User: The target is a bacterial polymerase nucleotidyl transferase domain-containing protein, and the binder is an 88-residue minibinder.

Target sequence: MSPTPQLPVSTKGDLVALLSVNEPSLRGLGVQRLGLFGSFRRDQPTSESDVDLYVEFAPGQATFDHFMDLSFFCEALFGRRVEIVTPNSLSPHLGPHILRDLEYVLG

Starting binder: MSERHRRYMKWYLKRLARRFGRLGLTDDQVEEIIEIMEEFAYRVSDGELTLEEAEEILEEILSDEFGFPEDIRDVIIQRFLNFADLLQ

Backbone model:
Amino acid sequence: MSPTPQLPVSTKGDLVALLSVNEPSLRGLGVQRLGLFGSFRRDQPTSESDVDLYVEFAPGQATFDHFMDLSFFCEALFGRRVEIVTPNSLSPHLGPHILRDLEYVLG
Amino acid sequence: MSERHRRYMKWYLKRLARRFGRLGLTDDQVEEIIEIMEEFAYRVSDGELTLEEAEEILEEILSDEFGFPEDIRDVIIQRFLNFADLLQ
């Protein structure tokens, strides 16, 4: 069950609170750990910012269905577009920068 | 690829179009890149291309046909890998 659409989340603190309240749903979508990077991690989002999430799925849970369901769920939850990166999708060029910027906020 | 997966992929690629527009790409460039990413995703899912092959060909297209600088190419490639890795 997706949450009711809300006004776009506008701060890191509000985003983290929404994630905490919805932890059971996120676990049900296969999430083991979740981190922030990008403008929300730095608490400097603009009205145009997407939410950048680094998601570690539990063993056997990294499926296309879970990835898309999680994307859809998070977009509805935050009222913003979401970009999800997983450990196996990190590119050699951006991966190190993402990991350096990363802050785990769930798990 | 199942019909459910096709609908999810189209939904996801629409989201990426906005992000690519903020990189300074024209609407025509964004549309073309999204179509290429969709085609490569189908070919990766069907086993016609490995993810590595699709990544290499996409890189060449972005460099040679579009003339994008490395930083823009890196962002586009990362976005392709984000979903296409899971289609193998």

Where do they meet?

Advisor: Binder helices 1 and 4 cover a hydrophobic target patch around Phe64, Phe67 and Met68, acidic residues including Asp50, Asp65, Asp69, Glu75 and Glu83, and the stretch from Asn88 to Leu94. All structures and outcomes here are computed, not measured.

User: Is the binder's Arg15 to Gly mutant an improvement?

Advisor: No, it's predicted to be a large step backward. Arg15, in helix 1, packs against the target's Glu75 and forms a salt bridge with it. Glycine loses both and may also destabilize the helix.

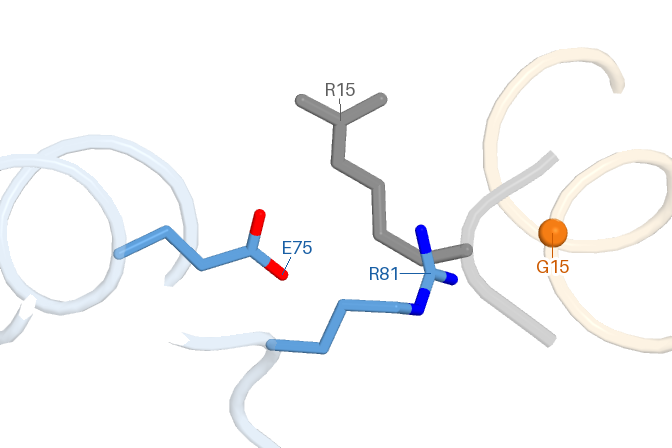
Arg15 to Gly near Glu75 and Arg81, with the old side chain gray, the new orange and target residues blue. The close-ups each come from a single predicted structure, whose polar contacts are dashed; the text goes by what most predictions agree on, which may be fewer bonds.

User: Do Tyr12 to Ser and Leu87 to Met improve binding?

Advisor: No, they make predicted binding much worse. Tyr12, in helix 1, rests on the target's Phe67 and Met68 and hydrogen-bonds to Glu83, while serine holds no lasting contact. Met87, in helix 4, still meets the target's Phe64, so the lost ring is the likelier cause.

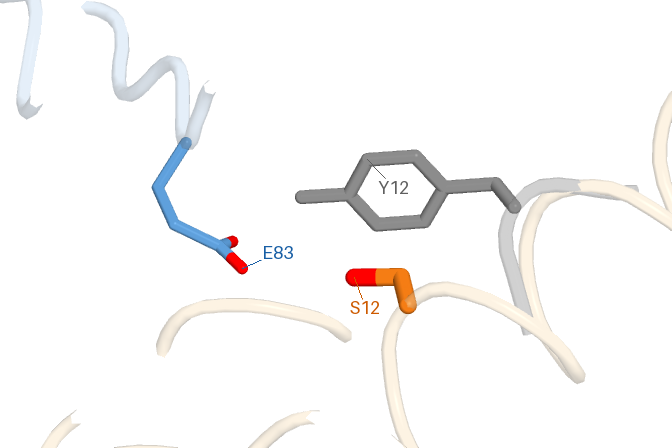
Tyr12 to Ser near the target's Glu83, with the old binder laid onto the new pose.

User: Is the interaction likely to be reinforced by Arg79 to Tyr and Asp85 to Val?

Advisor: No, it's likely undermined. Both sit in helix 4. Tyr79 still lies against the target's Glu83 but cannot form arginine's salt bridge. Val85 keeps aspartate's contact with the target's Ser89 but loses Asn88.

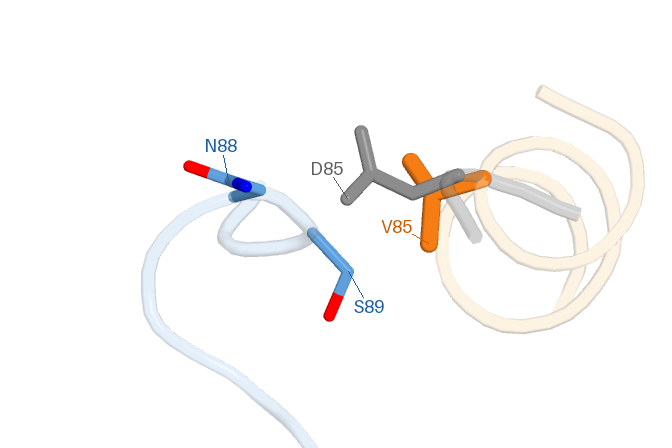
Asp85 to Val beside the target's Asn88 and Ser89.

User: Is binding preserved, improved or reduced following Ile72 to Val and Asp85 to Val?

Advisor: Predicted binding is improved, and this becomes the running best. Position 72, in helix 4, has no stable target contact either way. Val85 meets the target's Asn88 and Ser89 as aspartate does, and shedding a charge there may help, though neither swap is isolated. This points to Tyr79 as the previous mutant's problem.

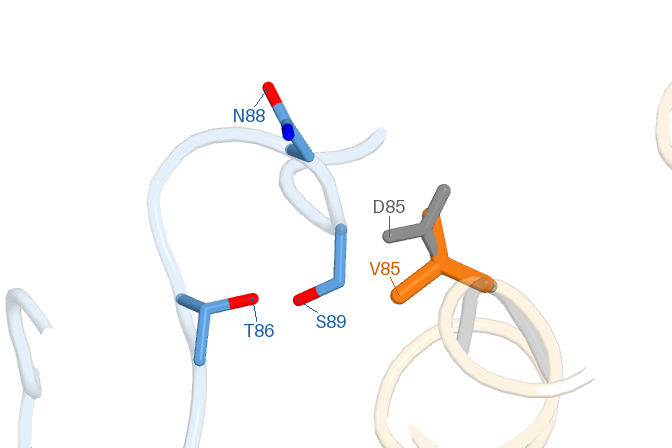
Asp85 to Val with the target's Thr86, Asn88 and Ser89.

User: Is the mutant with Arg4 to Glu and Asp74 to Leu an improvement over the running best?

Advisor: No, it's a big predicted setback. In helix 1, Arg4 only grazes the target's Asp65 and Asp69, and Glu4 brings a like charge near Asp65. In helix 4, Leu74 keeps the target's Leu94 but loses aspartate's contact with His93. Either swap could be responsible.

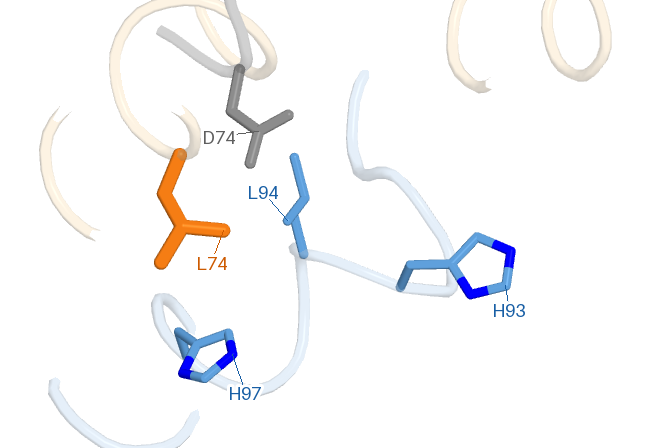
Asp74 to Leu near the target's His93, Leu94 and His97.

User: Do Arg15 to Lys and Glu55 to Asp improve binding?

Advisor: No, computed binding is far worse. Lys15 keeps the salt bridge to the target's Glu75 and reaches Arg81 and the Val82 backbone. The binder's Arg19 loses those two contacts and its Glu83 bridge, so lysine may displace it. Position 55, in helix 3, just brushes the target's Pro92 either way.

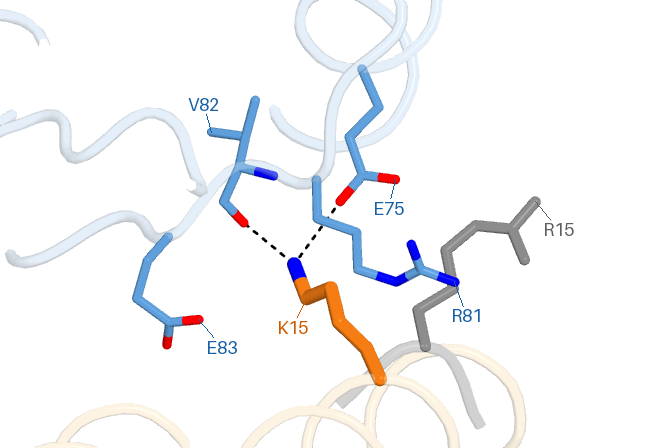
Arg15 to Lys among the target's Glu75, Arg81, Val82 and Glu83.

User: Are Arg19 to Asn and Glu70 to Gln likely to reinforce the interaction?

Advisor: No, they likely undermine it badly. Arg19, in helix 1, bridges the target's Asp50, Glu75 and Glu83, while short, neutral asparagine manages only a hydrogen bond to Glu83. Position 70, in helix 4, hardly reaches the target's His93 before or after, so I suspect the lost bridges.

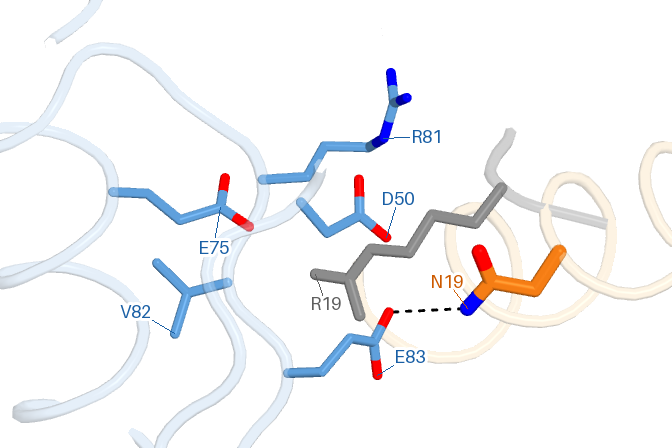
Arg19 to Asn facing the target's Asp50, Glu75 and Glu83.

User: Is binding preserved, improved or reduced following Asn82 to Asp?

Advisor: It's sharply reduced in the prediction. Asn82, in helix 4, hydrogen-bonds to the target's Glu83, Ser89 and Ile84 backbone. Aspartate keeps only the Ser89 bond, and the pose shifts. It lacks the amide's hydrogen-bond donor and is probably repelled by Glu83.

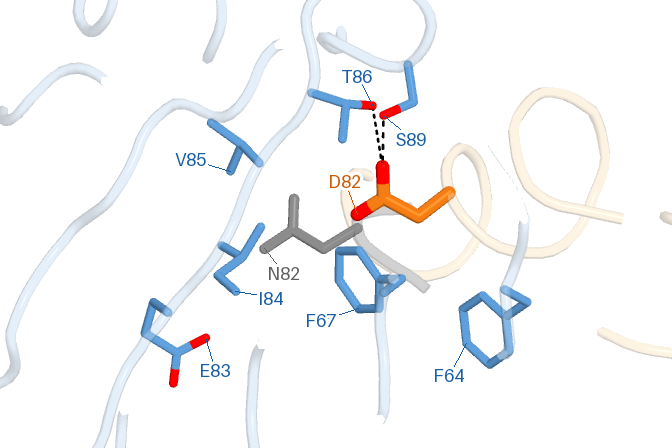
Asn82 to Asp near the target's Glu83, Ile84 and Ser89.

User: Does the mutant with Glu55 to Lys and Leu81 to Val beat the running best?

Advisor: No, it's predicted to fall far behind. Lys55 loses a marginal contact with the target's Pro92. In helix 4, Leu81 spans the target's Ser89 and Ser91, while the shorter valine reaches only Ser89. Valine also suits helices less well, but the two swaps' effects can't be separated.

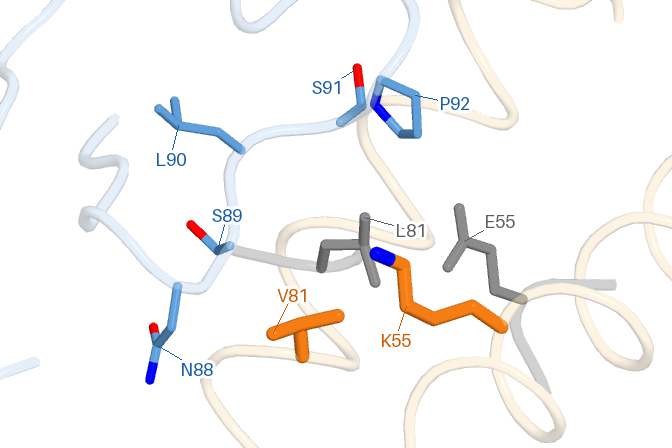
Leu81 to Val and Glu55 to Lys along the target's Asn88 to Pro92.

User: Does Tyr8 to Glu improve binding?

Advisor: No, it's predicted to be roughly neutral, and isn't kept. Tyr8, in helix 1, touches the target's Phe64, Asp65 and Met68 and hydrogen-bonds to Asp69. Glutamate retains only the Met68 packing and sits near both aspartates. The contacts don't explain why this costs so little.

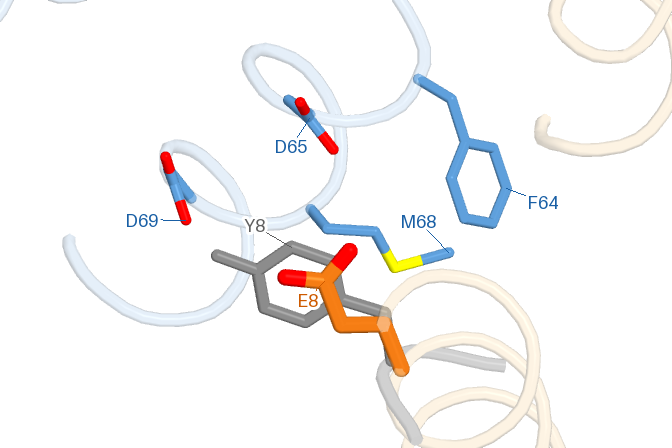
Tyr8 to Glu beside the target's Phe64, Asp65, Met68 and Asp69.

User: Is the interaction likely to be reinforced by Tyr12 to Trp and Arg22 to His?

Advisor: No, it's likely much weakened. Trp12 hydrogen-bonds to the target's Glu83 but leaves Phe67 and Met68, perhaps because it's too bulky. His22, in helix 1, loses arginine's salt bridge to the target's Glu48. Both could contribute.

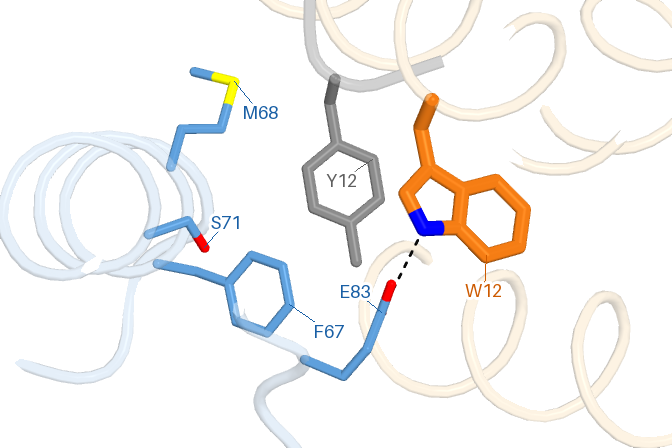
Tyr12 to Trp near the target's Phe67, Met68 and Glu83.

User: Do Glu70 to Trp and Arg79 to Leu preserve, improve or reduce binding?

Advisor: They greatly reduce predicted binding. Arg79 bridges the target's Asp50 and Glu83, and Glu70 skims His93, whereas neither replacement holds a contact. Removing a positive charge from this acidic area plausibly hurts, though tryptophan may share the blame.

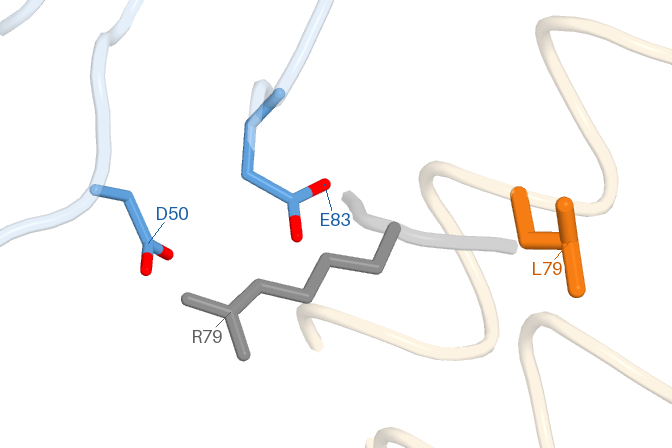
Arg79 to Leu opposite the target's Asp50 and Glu83.

User: Is the Leu87 to Ile mutant an improvement over the running best?

Advisor: No, it's a large predicted step backward. Leu87 leans on the target's Phe64, and isoleucine loses that contact. Since methionine also reaches Phe64, branching next to the backbone may be the obstacle.

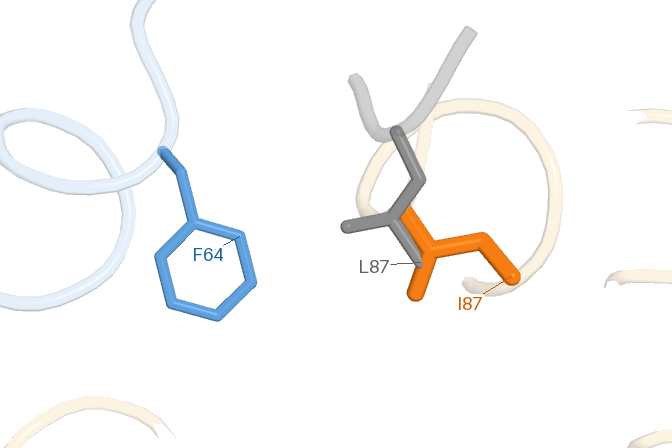
Leu87 to Ile near the target's Phe64.

User: Does Arg15 to Lys alone improve binding?

Advisor: No, it makes predicted binding far worse. Lysine keeps the bridge to the target's Glu75 and adds Glu83, but again takes the Val82 backbone bond from the binder's Arg19. Charge alone seems insufficient, and arginine's longer reach and broad, flat tip may matter.

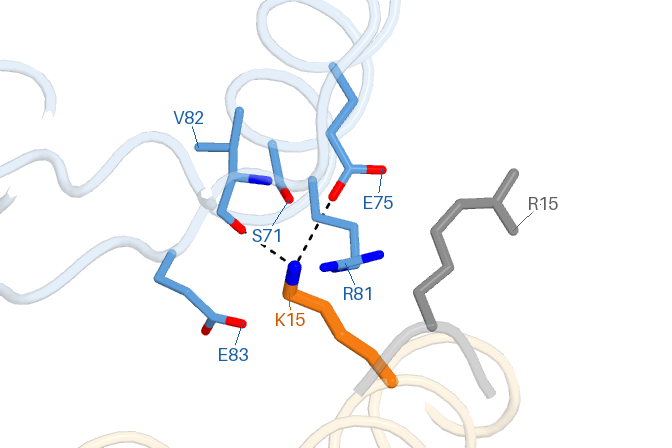
Arg15 to Lys with the target's Ser71, Glu75, Val82 and Glu83.

User: Is Tyr8 to Lys likely to reinforce the interaction?

Advisor: Yes, it's likely reinforced, and this becomes the running best. Lys8 keeps tyrosine's packing on the target's Met68 and forms salt bridges with Asp65 and Asp69. The binder's Tyr12 also gains the target's Ser71 and Phe72, although Arg79 loses its bridges. Matching the charge probably helps, but glutamate's neutral result suggests it isn't essential.

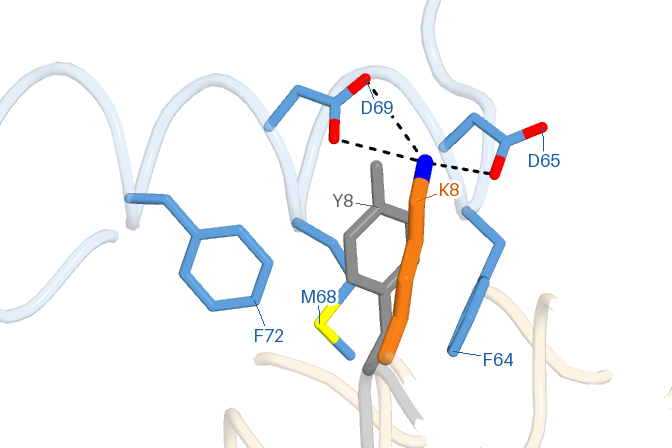
Tyr8 to Lys beside the target's Asp65, Met68 and Asp69.

User: Is binding preserved, improved or reduced following Tyr12 to Leu?

Advisor: Predicted binding is greatly reduced. Tyr12 now covers the target's Phe67, Met68, Ser71 and Phe72, and leucine trades all of them for Phe64. Taken with the serine and tryptophan mutants, this suggests the spot needs tyrosine's shape as well as hydrophobicity.

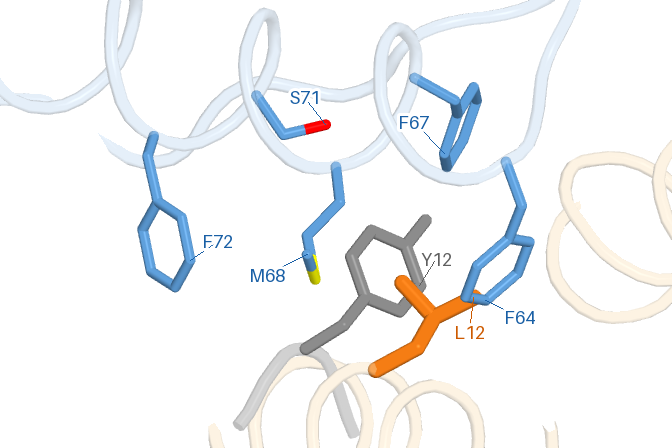
Tyr12 to Leu among the target's Phe64, Phe67, Met68, Ser71 and Phe72.

User: Which design is best overall?

Advisor: The one carrying Tyr8 to Lys, Ile72 to Val and Asp85 to Val. It's predicted to bind far better than the start, with a confidently modelled interface.

Final binder: MSERHRRKMKWYLKRLARRFGRLGLTDDQVEEIIEIMEEFAYRVSDGELTLEEAEEILEEILSDEFGFPEDVRDVIIQRFLNFAVLLQ

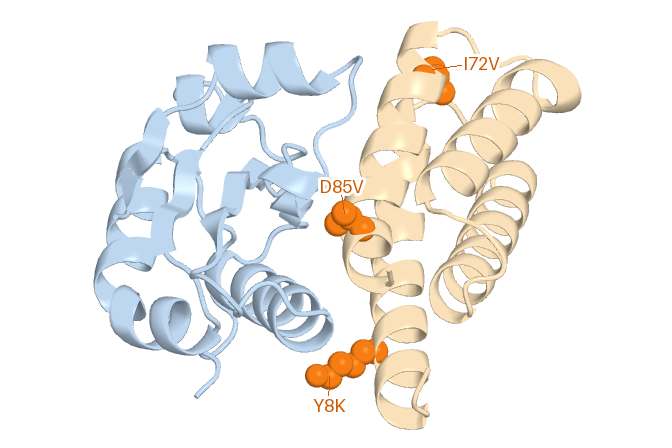
The final complex, with the target pale blue, the binder pale orange and side chains that differ from the start as orange spheres.

User: What does this target want from a binder?

Advisor: The predictions favor positive side chains along helix 1: Lys8 for the target's Asp65 and Asp69, Arg15 for Glu75 and, less certainly, Arg19 and Arg22 for the acids around Asp50. On the target's hydrophobic patch they favor the binder's Tyr12 and Leu87, alongside its Phe83 and Leu86, which no mutant tests. Helix 4 also does best with a neutral amide at 82, while Leu81, Val85, Val72 and Arg79 have support only from paired swaps.

They disfavor glycine or lysine at 15, replacing Tyr12, an acid at 82 and isoleucine at 87. Even swaps between similar residues can carry a large predicted cost at these positions.